# Side-chain changes in a minibinder against a Rhizobium aldolase

The starting design is a helical minibinder of 79 residues that rests its second and fourth helices against a helical surface of the target, an aldolase from Rhizobium.

Target sequence: MTVFEDREKALEQMYFLDSDMAFRVRSRRDRLVARWVCGMTGADSDAYIGEIITLRVTGADDEGLIAKMVADIRAAGKDVDAKALRARMEMLTADAMRDLARPL

Starting design: SELERELRKALKAGDMKRVIQTAAKAIERVPKEPGLSEEEIKRRARAILRLAIRLAKEFGIGERMEEAADYFYEVYFSQ

Here is the predicted structure of the unmutated complex.
Amino acid sequence: MTVFEDREKALEQMYFLDSDMAFRVRSRRDRLVARWVCGMTGADSDAYIGEIITLRVTGADDEGLIAKMVADIRAAGKDVDAKALRARMEMLTADAMRDLARPL
Amino acid sequence: SELERELRKALKAGDMKRVIQTAAKAIERVPKEPGLSEEEIKRRARAILRLAIRLAKEFGIGERMEEAADYFYEVYFSQ
Repeated sequence: MTVFEDREKALEQMYFLDSDMAFRVRSRRDRLVARWVCGMTGADSDAYIGEIITLRVTGADDEGLIAKMVADIRAAGKDVDAKALRARMEMLTADAMRDLARPL
Repeated sequence: SELERELRKALKAGDMKRVIQTAAKAIERVPKEPGLSEEEIKRRARAILRLAIRLAKEFGIGERMEEAADYFYEVYFSQ
């Protein structure tokens, strides 16, 4: 509750800390990659984003996320390896950084 | 409410995946209501997540739920 209600206020009061920006970048990157996976699998985007959120909040790191997404893509009949997905996540990280750094 | 009952059921079962999925489904339905502005949609989503946090506190996992809700909101609305 306090974290949620104070979120916008906290962002205004914080330094431009690497940890805060890293959190925002990772969160947006995770949304972008989840939507990309749904484009391949045909899964409902909101539902899949919920699965990704669940995995993260139960302790998964990026490799755990990659493993889930690879398995889901293959279950949908398409082939992807972890290296290719990792490269896409790096590209989407850059996209997320640009999105969050945009003026105005 | 039906949402509150579903959230309590998932929390009682210790099923964080189900808690998140239940909140996500409720939030997904908000934009489908006619006449809501983007600000109103976000406000409704925050209310749903605050309900989940409040209920999670009753089950002793409020801090965990706060972290999950923060990530959830950022993922869904960081545009």

Binder helix 4 supplies most of the interface. Its Tyr71, Phe72, Val75 and Tyr76 gather around target Ile53, with hydrogen bonds to target Asp30, Arg31 and the Asp46 backbone nearby. From helix 2, Lys17 meets target Thr54 and Glu28 meets target Asp46.

Every structure and binding outcome here is a prediction from a modeled interface, not a measurement. Each trial alters the best design so far, called the template, and is compared with it.

## Trial 1: Glu28Leu

Glu28Leu probably leaves predicted binding about as tight as before. On helix 2, leucine lies against target Asp46 as glutamate does, while binder Tyr76 loses its backbone hydrogen bond to target Arg31. Removing an acid from beside another acid brings no evident net gain, and the template stands.

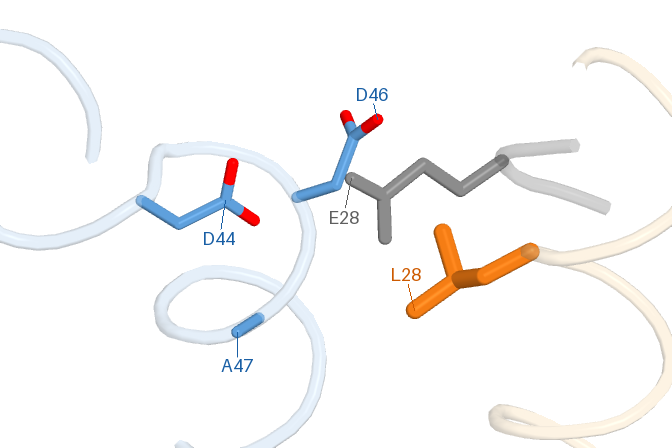
Glu28Leu near target Asp44, Asp46 and Ala47, with the old side chain gray, the new one orange and target residues blue. In every panel, a dashed line is a polar contact in that particular model; the text follows the consensus of the predictions, so the two can differ.

## Trial 2: Val75Tyr

Placed in the template, Val75Tyr seems unfavorable to predicted binding. The valine on helix 4 nestles among target Ser27, Arg31 and Ile53, and its backbone hydrogen-bonds to that arginine. The variant cannot be placed reliably on the target, perhaps because the ring is too large for this space. Valine stays.

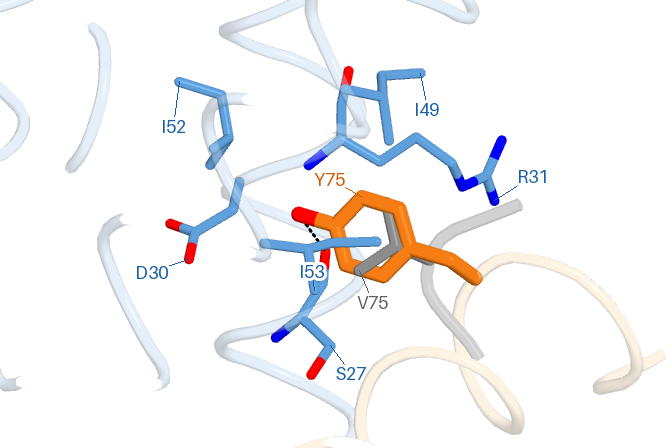
Val75Tyr among target Ser27, Arg31, Ile49 and Ile53.

## Trial 3: Ile20Tyr

Once Ile20Tyr is made, the binder is expected to grip about as tightly as the template. Isoleucine on helix 2 only grazes target Ile53 and Thr54, whereas tyrosine reaches target Val57 and Thr58. Losses elsewhere may offset this, since binder Tyr71 no longer rests against target Asp30 and binder Tyr76 loses its backbone bond to target Arg31. The change is not kept.

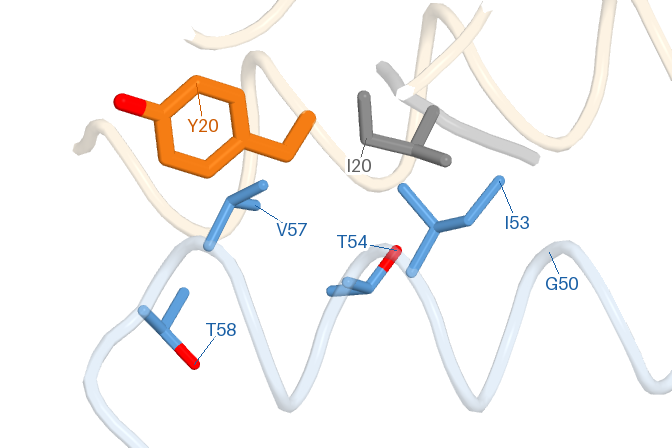
Ile20Tyr beside target Ile53, Thr54, Val57 and Thr58.

## Trial 4: Asp70Leu

Asp70Leu is predicted to leave the binder holding less tightly. Aspartate on helix 4 touches target Phe23, so a hydrophobic replacement might look suitable, yet the variant has no dependable bound arrangement. The contacts do not explain the loss, and aspartate remains.

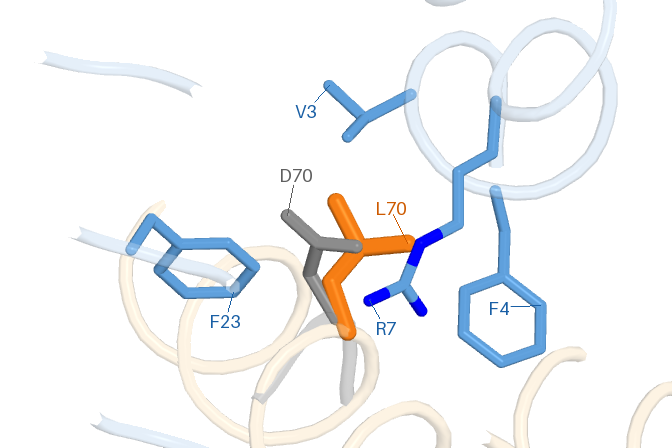
Asp70Leu, laid onto the earlier design's pose, near target Val3, Phe4, Arg7 and Phe23.

## Trial 5: Asp70Trp

In the template, Asp70Trp appears to harm modeled binding. A large aromatic replaces the acid beside target Phe23, and the binder's placement again becomes uncertain. Together with the leucine result, this suggests that the position prefers a small or charged side chain. The change is dropped.

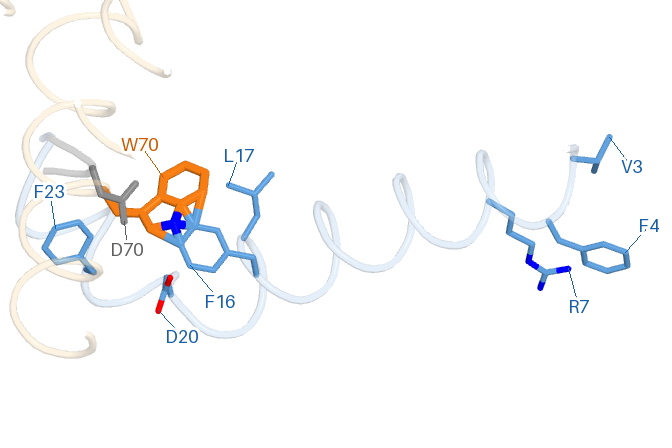
Asp70Trp with target Phe4, Phe16, Leu17, Asp20 and Phe23.

## Trial 6: Ser78Ala

With Ser78Ala made, the predicted grip is looser than the template's. Serine sits in the loop after helix 4 and only brushes target Arg28, but the alanine variant finds no convincing position on the target. So faint a contact hardly accounts for this, and an effect on loop shape is possible. The template is unchanged.

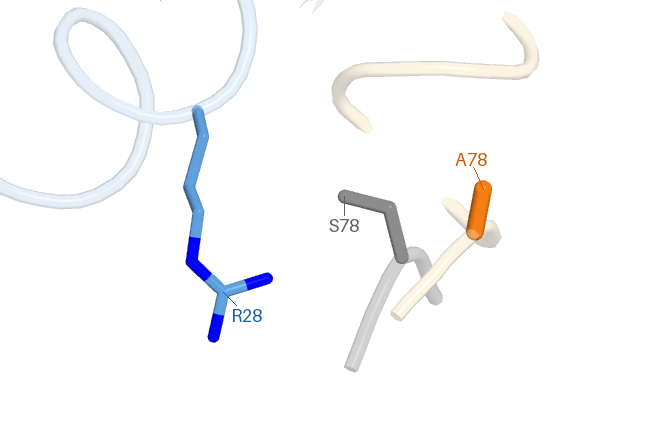
Ser78Ala near target Arg28.

## Trial 7: Ala24Ile and Phe72Ile

Ala24Ile with Phe72Ile probably leaves the modeled binder attached far more tightly. Alanine on helix 2 has no lasting target contact, whereas Ile24 reaches target Gly50 and Ile53. On helix 4, Ile72 preserves the phenylalanine's contact with target Ile53, while binder Tyr76 loses its backbone bond to target Arg31.

Glycine leaves a hollow on a helix surface, which a branched hydrophobic side chain plausibly fills. Neither change is tested alone, so the credit belongs to the pair, and both enter the template.

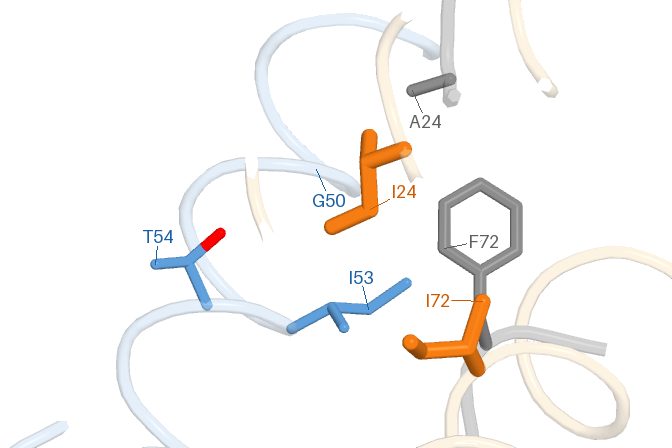
Ala24Ile and Phe72Ile beside target Gly50, Ile53 and Thr54.

## Trial 8: Phe77Asp and Gln79Glu

Phe77Asp and Gln79Glu together seem unfavorable to computed binding. At the end of helix 4, aspartate gives up the phenylalanine's slight contact with target Arg31. In the binder's tail, Glu79 forms a salt bridge with that arginine in place of the glutamine's backbone hydrogen bond to target Arg28. The new charge pair apparently cannot repay the loss of the ring or that bond, and neither change is kept.

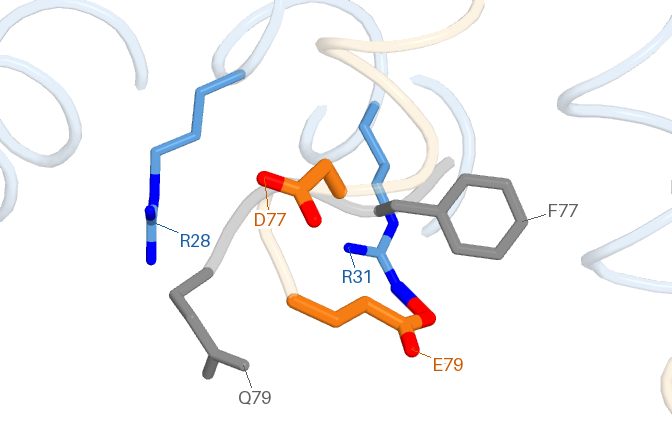
Phe77Asp and Gln79Glu near target Arg28 and Arg31.

## Trial 9: Ala68Glu and Phe77Leu

Once Ala68Glu and Phe77Leu are made, the binder is expected to grip far more loosely. Both sit on helix 4, where Ala68 lies against target Val57 and Phe77 skims target Arg31. The variant yields no trustworthy complex. Pressing a charged side chain against valine could be costly, though losing the phenylalanine may also matter. Both changes are set aside.

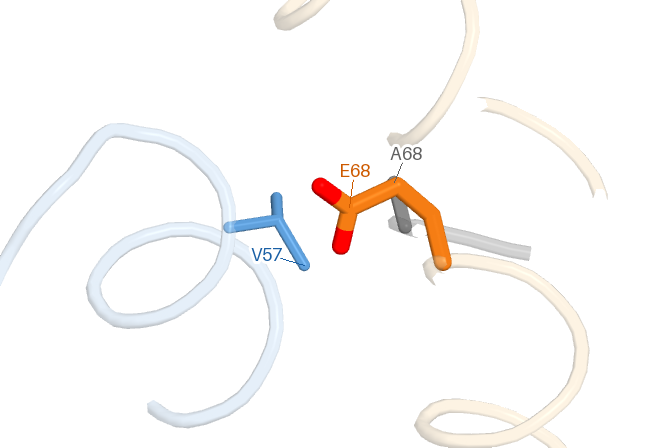
Ala68Glu beside target Val57.

## Trial 10: Gln21Phe and Asp70Tyr

Gln21Phe with Asp70Tyr is predicted to leave binding much weaker. In the template, Gln21 on helix 2 rests on target Thr54, and binder Asp70 lightly touches target Phe23. With both aromatics present, the bound position is unresolved. This agrees with the earlier replacements of Asp70, but the share due to Phe21 is unknown. The template stands.

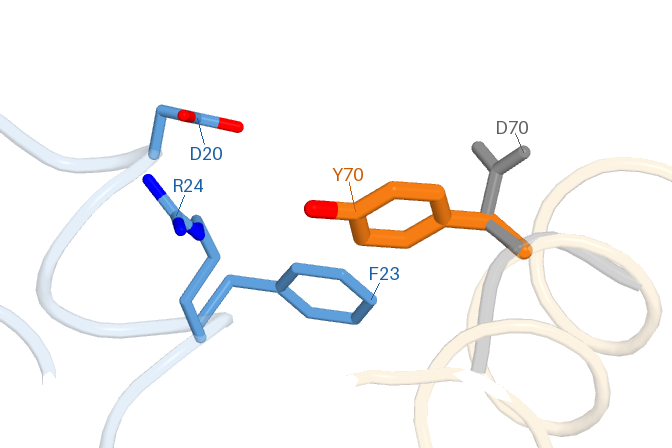
Asp70Tyr, laid onto the earlier design's pose, near target Asp20, Phe23 and Arg24.

## Trial 11: Ile20Gln and Ile24Thr

Placed in the template, Ile20Gln and Ile24Thr appear strongly unfavorable to predicted binding. Binder Ile20 now covers target Thr54 and Val57, while binder Ile24 covers target Gly50 and Ile53. The variant has no reliable docking arrangement, suggesting that this face of helix 2 needs hydrophobic character at one or both positions. The isoleucines stay.

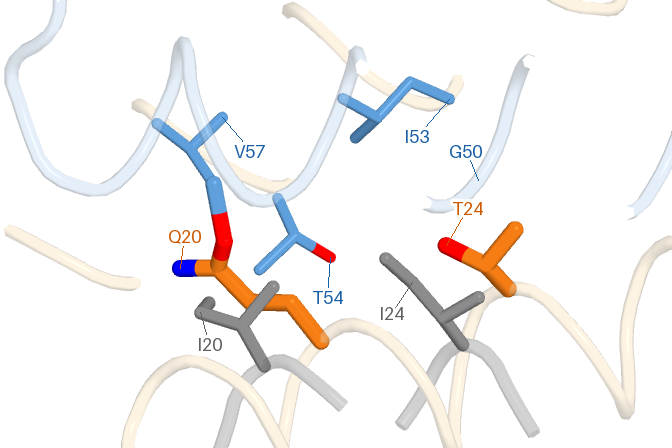
Ile20Gln and Ile24Thr facing target Gly50, Ile53, Thr54 and Val57.

## Trial 12: Val75Tyr

When Val75Tyr is made in the current template, the expected grip is far looser. Tyrosine keeps the contact and backbone bond with target Arg31 but exchanges target Ser27 and Ile53 for Ile49. Binder Ile24 and Tyr76 also lose target Ile53, and binder Ser78 loses its backbone bond to target Arg31.

Binder Arg64 gains a hydrogen bond to the target Val57 backbone, while binder Glu28 comes close to the like charge of target Asp46. The ring seems to pry the binder off the central hydrophobic patch, and valine is retained.

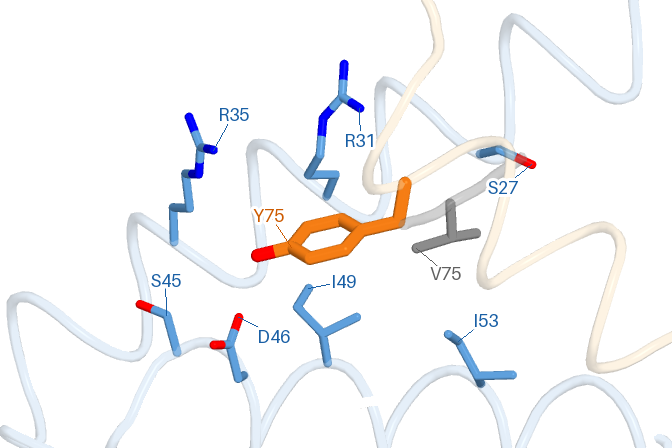
Val75Tyr among target Ser27, Arg31, Asp46, Ile49 and Ile53.

## Trial 13: Ile20Val and Ile24Val

Ile20Val with Ile24Val probably leaves modeled affinity about where it is. Binder Val20 still meets target Thr54 and Val57, and binder Val24 keeps target Gly50 but falls short of Ile53. Binder Tyr76 gains a hydrogen bond to the target Asp46 backbone. Compared with the polar pair in trial 11, this suggests that hydrophobic character matters more than exact length. The template is unchanged.

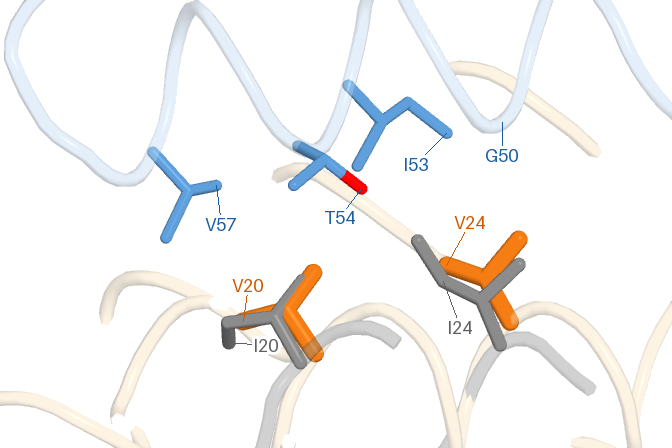
Ile20Val and Ile24Val facing target Gly50, Ile53, Thr54 and Val57.

## Trial 14: Pro31Lys

Pro31Lys seems favorable to predicted binding. Proline, near the end of helix 2, makes no persistent target contact, whereas lysine lies along target Asp46 and forms a salt bridge with it. Binder Lys17 also gains target Thr58, and binder Tyr76 hydrogen-bonds to the target Asp46 backbone. Charge pairing is a likely cause, although removing proline may also relax the helix. Lys31 joins the template.

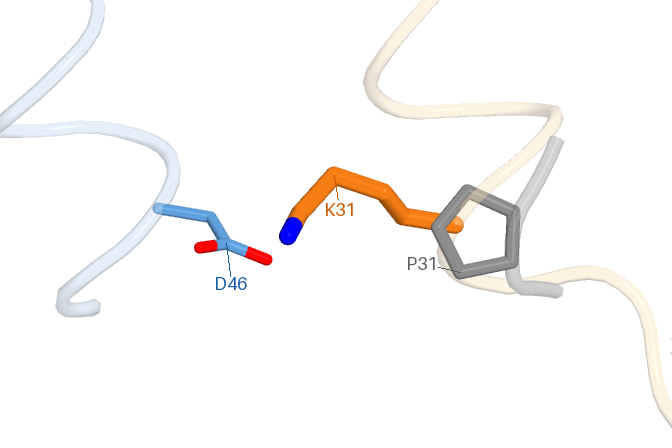
Pro31Lys beside target Asp46.

## Trial 15: Ser78Gly

Once Ser78Gly is made, the binder is predicted to grip more tightly. In this template, serine hydrogen-bonds to target Arg31 through both side chain and backbone. Glycine keeps only the backbone bond, but the backbone of binder Glu74 now engages that arginine too, and binder Gln79 reaches target Leu100.

Glycine allows backbone angles that serine and alanine disfavor, which may let the tail settle and would fit alanine's poorer result in an earlier template. Gly78 is carried forward.

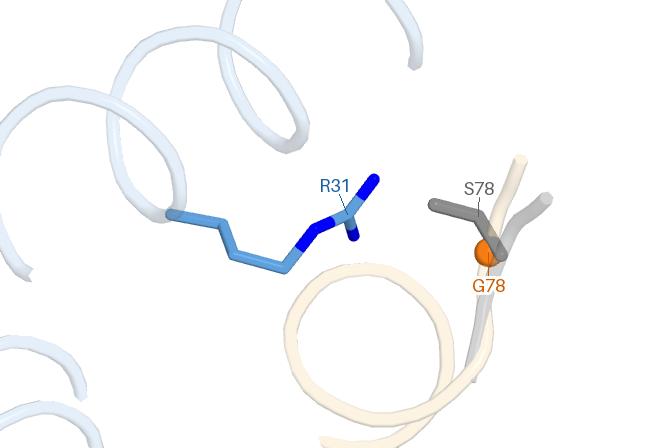
Ser78Gly beside target Arg31.

## Trial 16: Tyr73Phe

Tyr73Phe probably leaves computed binding about as tight as the template's. Neither ring at this helix 4 position stays in contact with the target, so the hydroxyl appears to add little to the interface. Tyrosine remains.

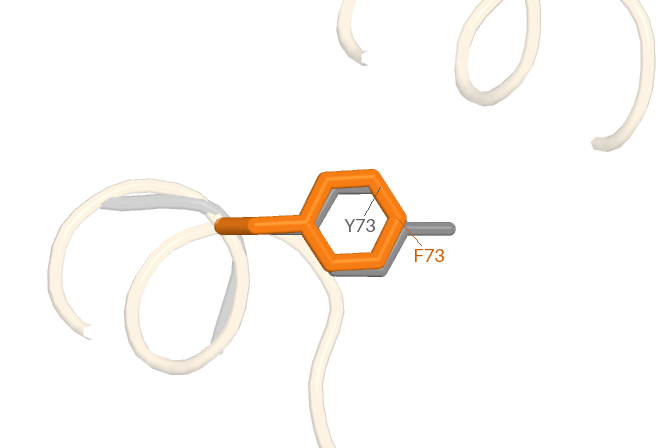
Tyr73Phe, with no target residue close enough to be drawn.

## Trial 17: Lys32Tyr and Gln79Asp

Together, Lys32Tyr and Gln79Asp seem detrimental to predicted binding. At the end of helix 2, lysine only grazes target Asp44, whereas tyrosine hydrogen-bonds to target Asp44 and Asp46 and leans on the latter. In the tail, Asp79 keeps the backbone bond to target Arg28 but loses the glutamine's links to target Arg31, Asp99 and Leu100. Binder Glu74 also loses its backbone bond to target Arg31.

These losses may outweigh the tyrosine's gains, though the two changes are not tested separately. Neither is kept.

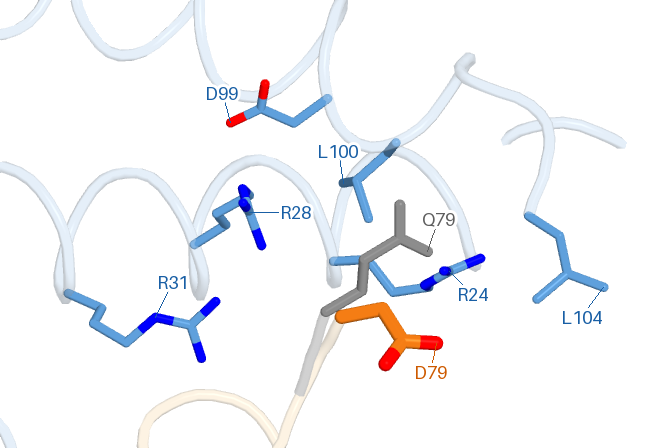
Gln79Asp among target Arg24, Arg28, Arg31, Asp99 and Leu100.

## Trial 18: Lys12Arg

With Lys12Arg made, the expected grip is about the same. The position is on helix 1, where neither side chain has a stable target contact, and the positive charge is conserved. The template keeps lysine.

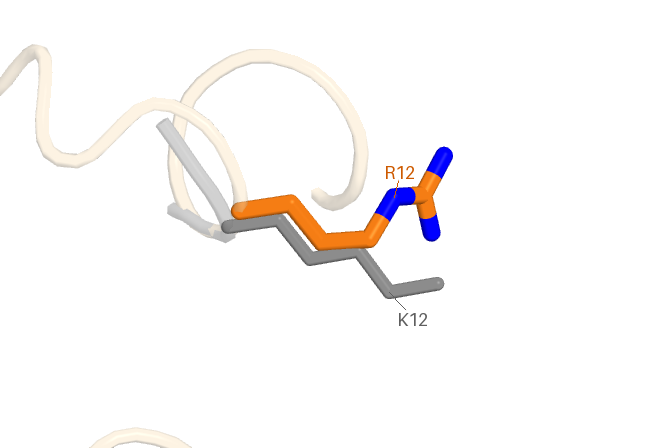
Lys12Arg, with no target residue near enough to be shown.

## Trial 19: Ile20Phe and Glu28Leu

Ile20Phe with Glu28Leu is predicted to leave the binder holding more tightly. Phenylalanine keeps the isoleucine's contact with target Val57 and trades target Thr54 for Thr58. Further along helix 2, leucine settles against target Asp46, where glutamate only skirts that residue and target Ala47 and Gly50. Binder Tyr76 gains contact with target Asp46 and a hydrogen bond to the target Gly50 backbone.

Glu28Leu alone and the similar Ile20Tyr each make little difference in the starting design. The benefit may therefore come from the less polar ring, the pairing or the altered template. Both changes are kept.

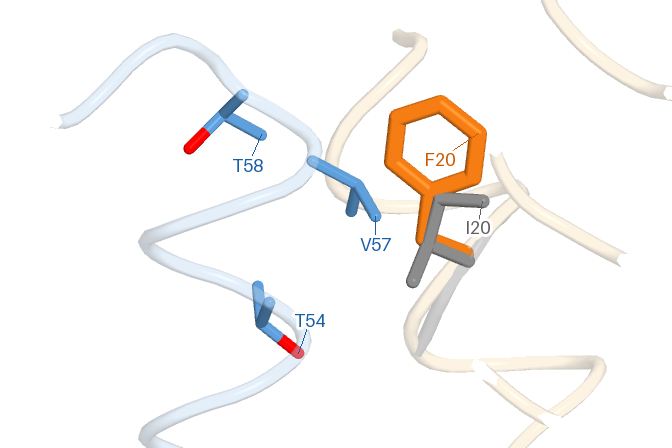
Ile20Phe beside target Thr54, Val57 and Thr58.

## The final design

The best design comes from trial 19 and carries Ile20Phe, Ala24Ile, Glu28Leu, Pro31Lys, Phe72Ile and Ser78Gly. Its interface is modeled with confidence, and its predicted binding is far better than that of the starting design.

Final sequence: SELERELRKALKAGDMKRVFQTAIKAILRVKKEPGLSEEEIKRRARAILRLAIRLAKEFGIGERMEEAADYIYEVYFGQ

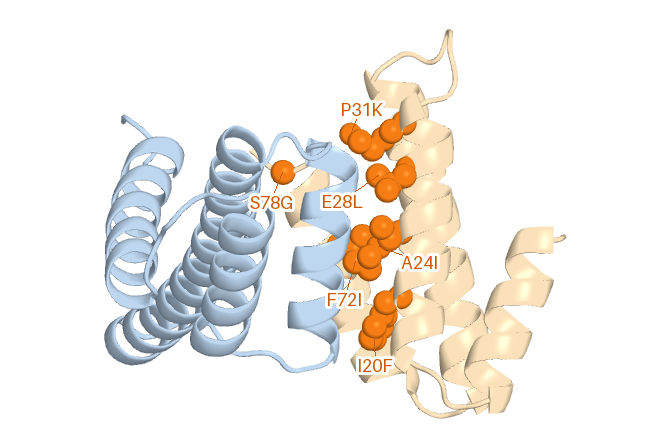
The whole final complex, with the target pale blue, the binder pale orange and side chains that differ from the start as orange spheres.

## What this target wants from a binder

The predictions favor hydrophobic cover over the target helix bearing Gly50, Ile53, Thr54 and Val57. Binder Phe20, Ile24, Ala68, Ile72 and Val75 provide it, flanked by Lys17 and Gln21. Valines at binder positions 20 and 24 serve about as well as isoleucines. Binder Tyr71 and Tyr76 combine contact with target Ile53 and hydrogen bonds to target Asp30 and the target backbone, respectively, although neither is varied here.

At the edges, the models favor a lysine at binder position 31 to pair with target Asp46, and accept leucine at 28 beside it. They also favor glycine at binder position 78, with the backbone of residues 74, 75, 78 and 79 bonding to target Arg31.

The predictions argue against a bulky ring at binder position 75, large hydrophobic replacements for Asp70, and alanine at 78. On the less certain evidence of paired changes, they also disfavor polar side chains at binder positions 20 and 24, an acid at 68 or 79, and the loss of Phe77. Overall, they favor new contacts that leave intact both the packing around target Ile53 and the backbone bonds to target Arg28 and Arg31.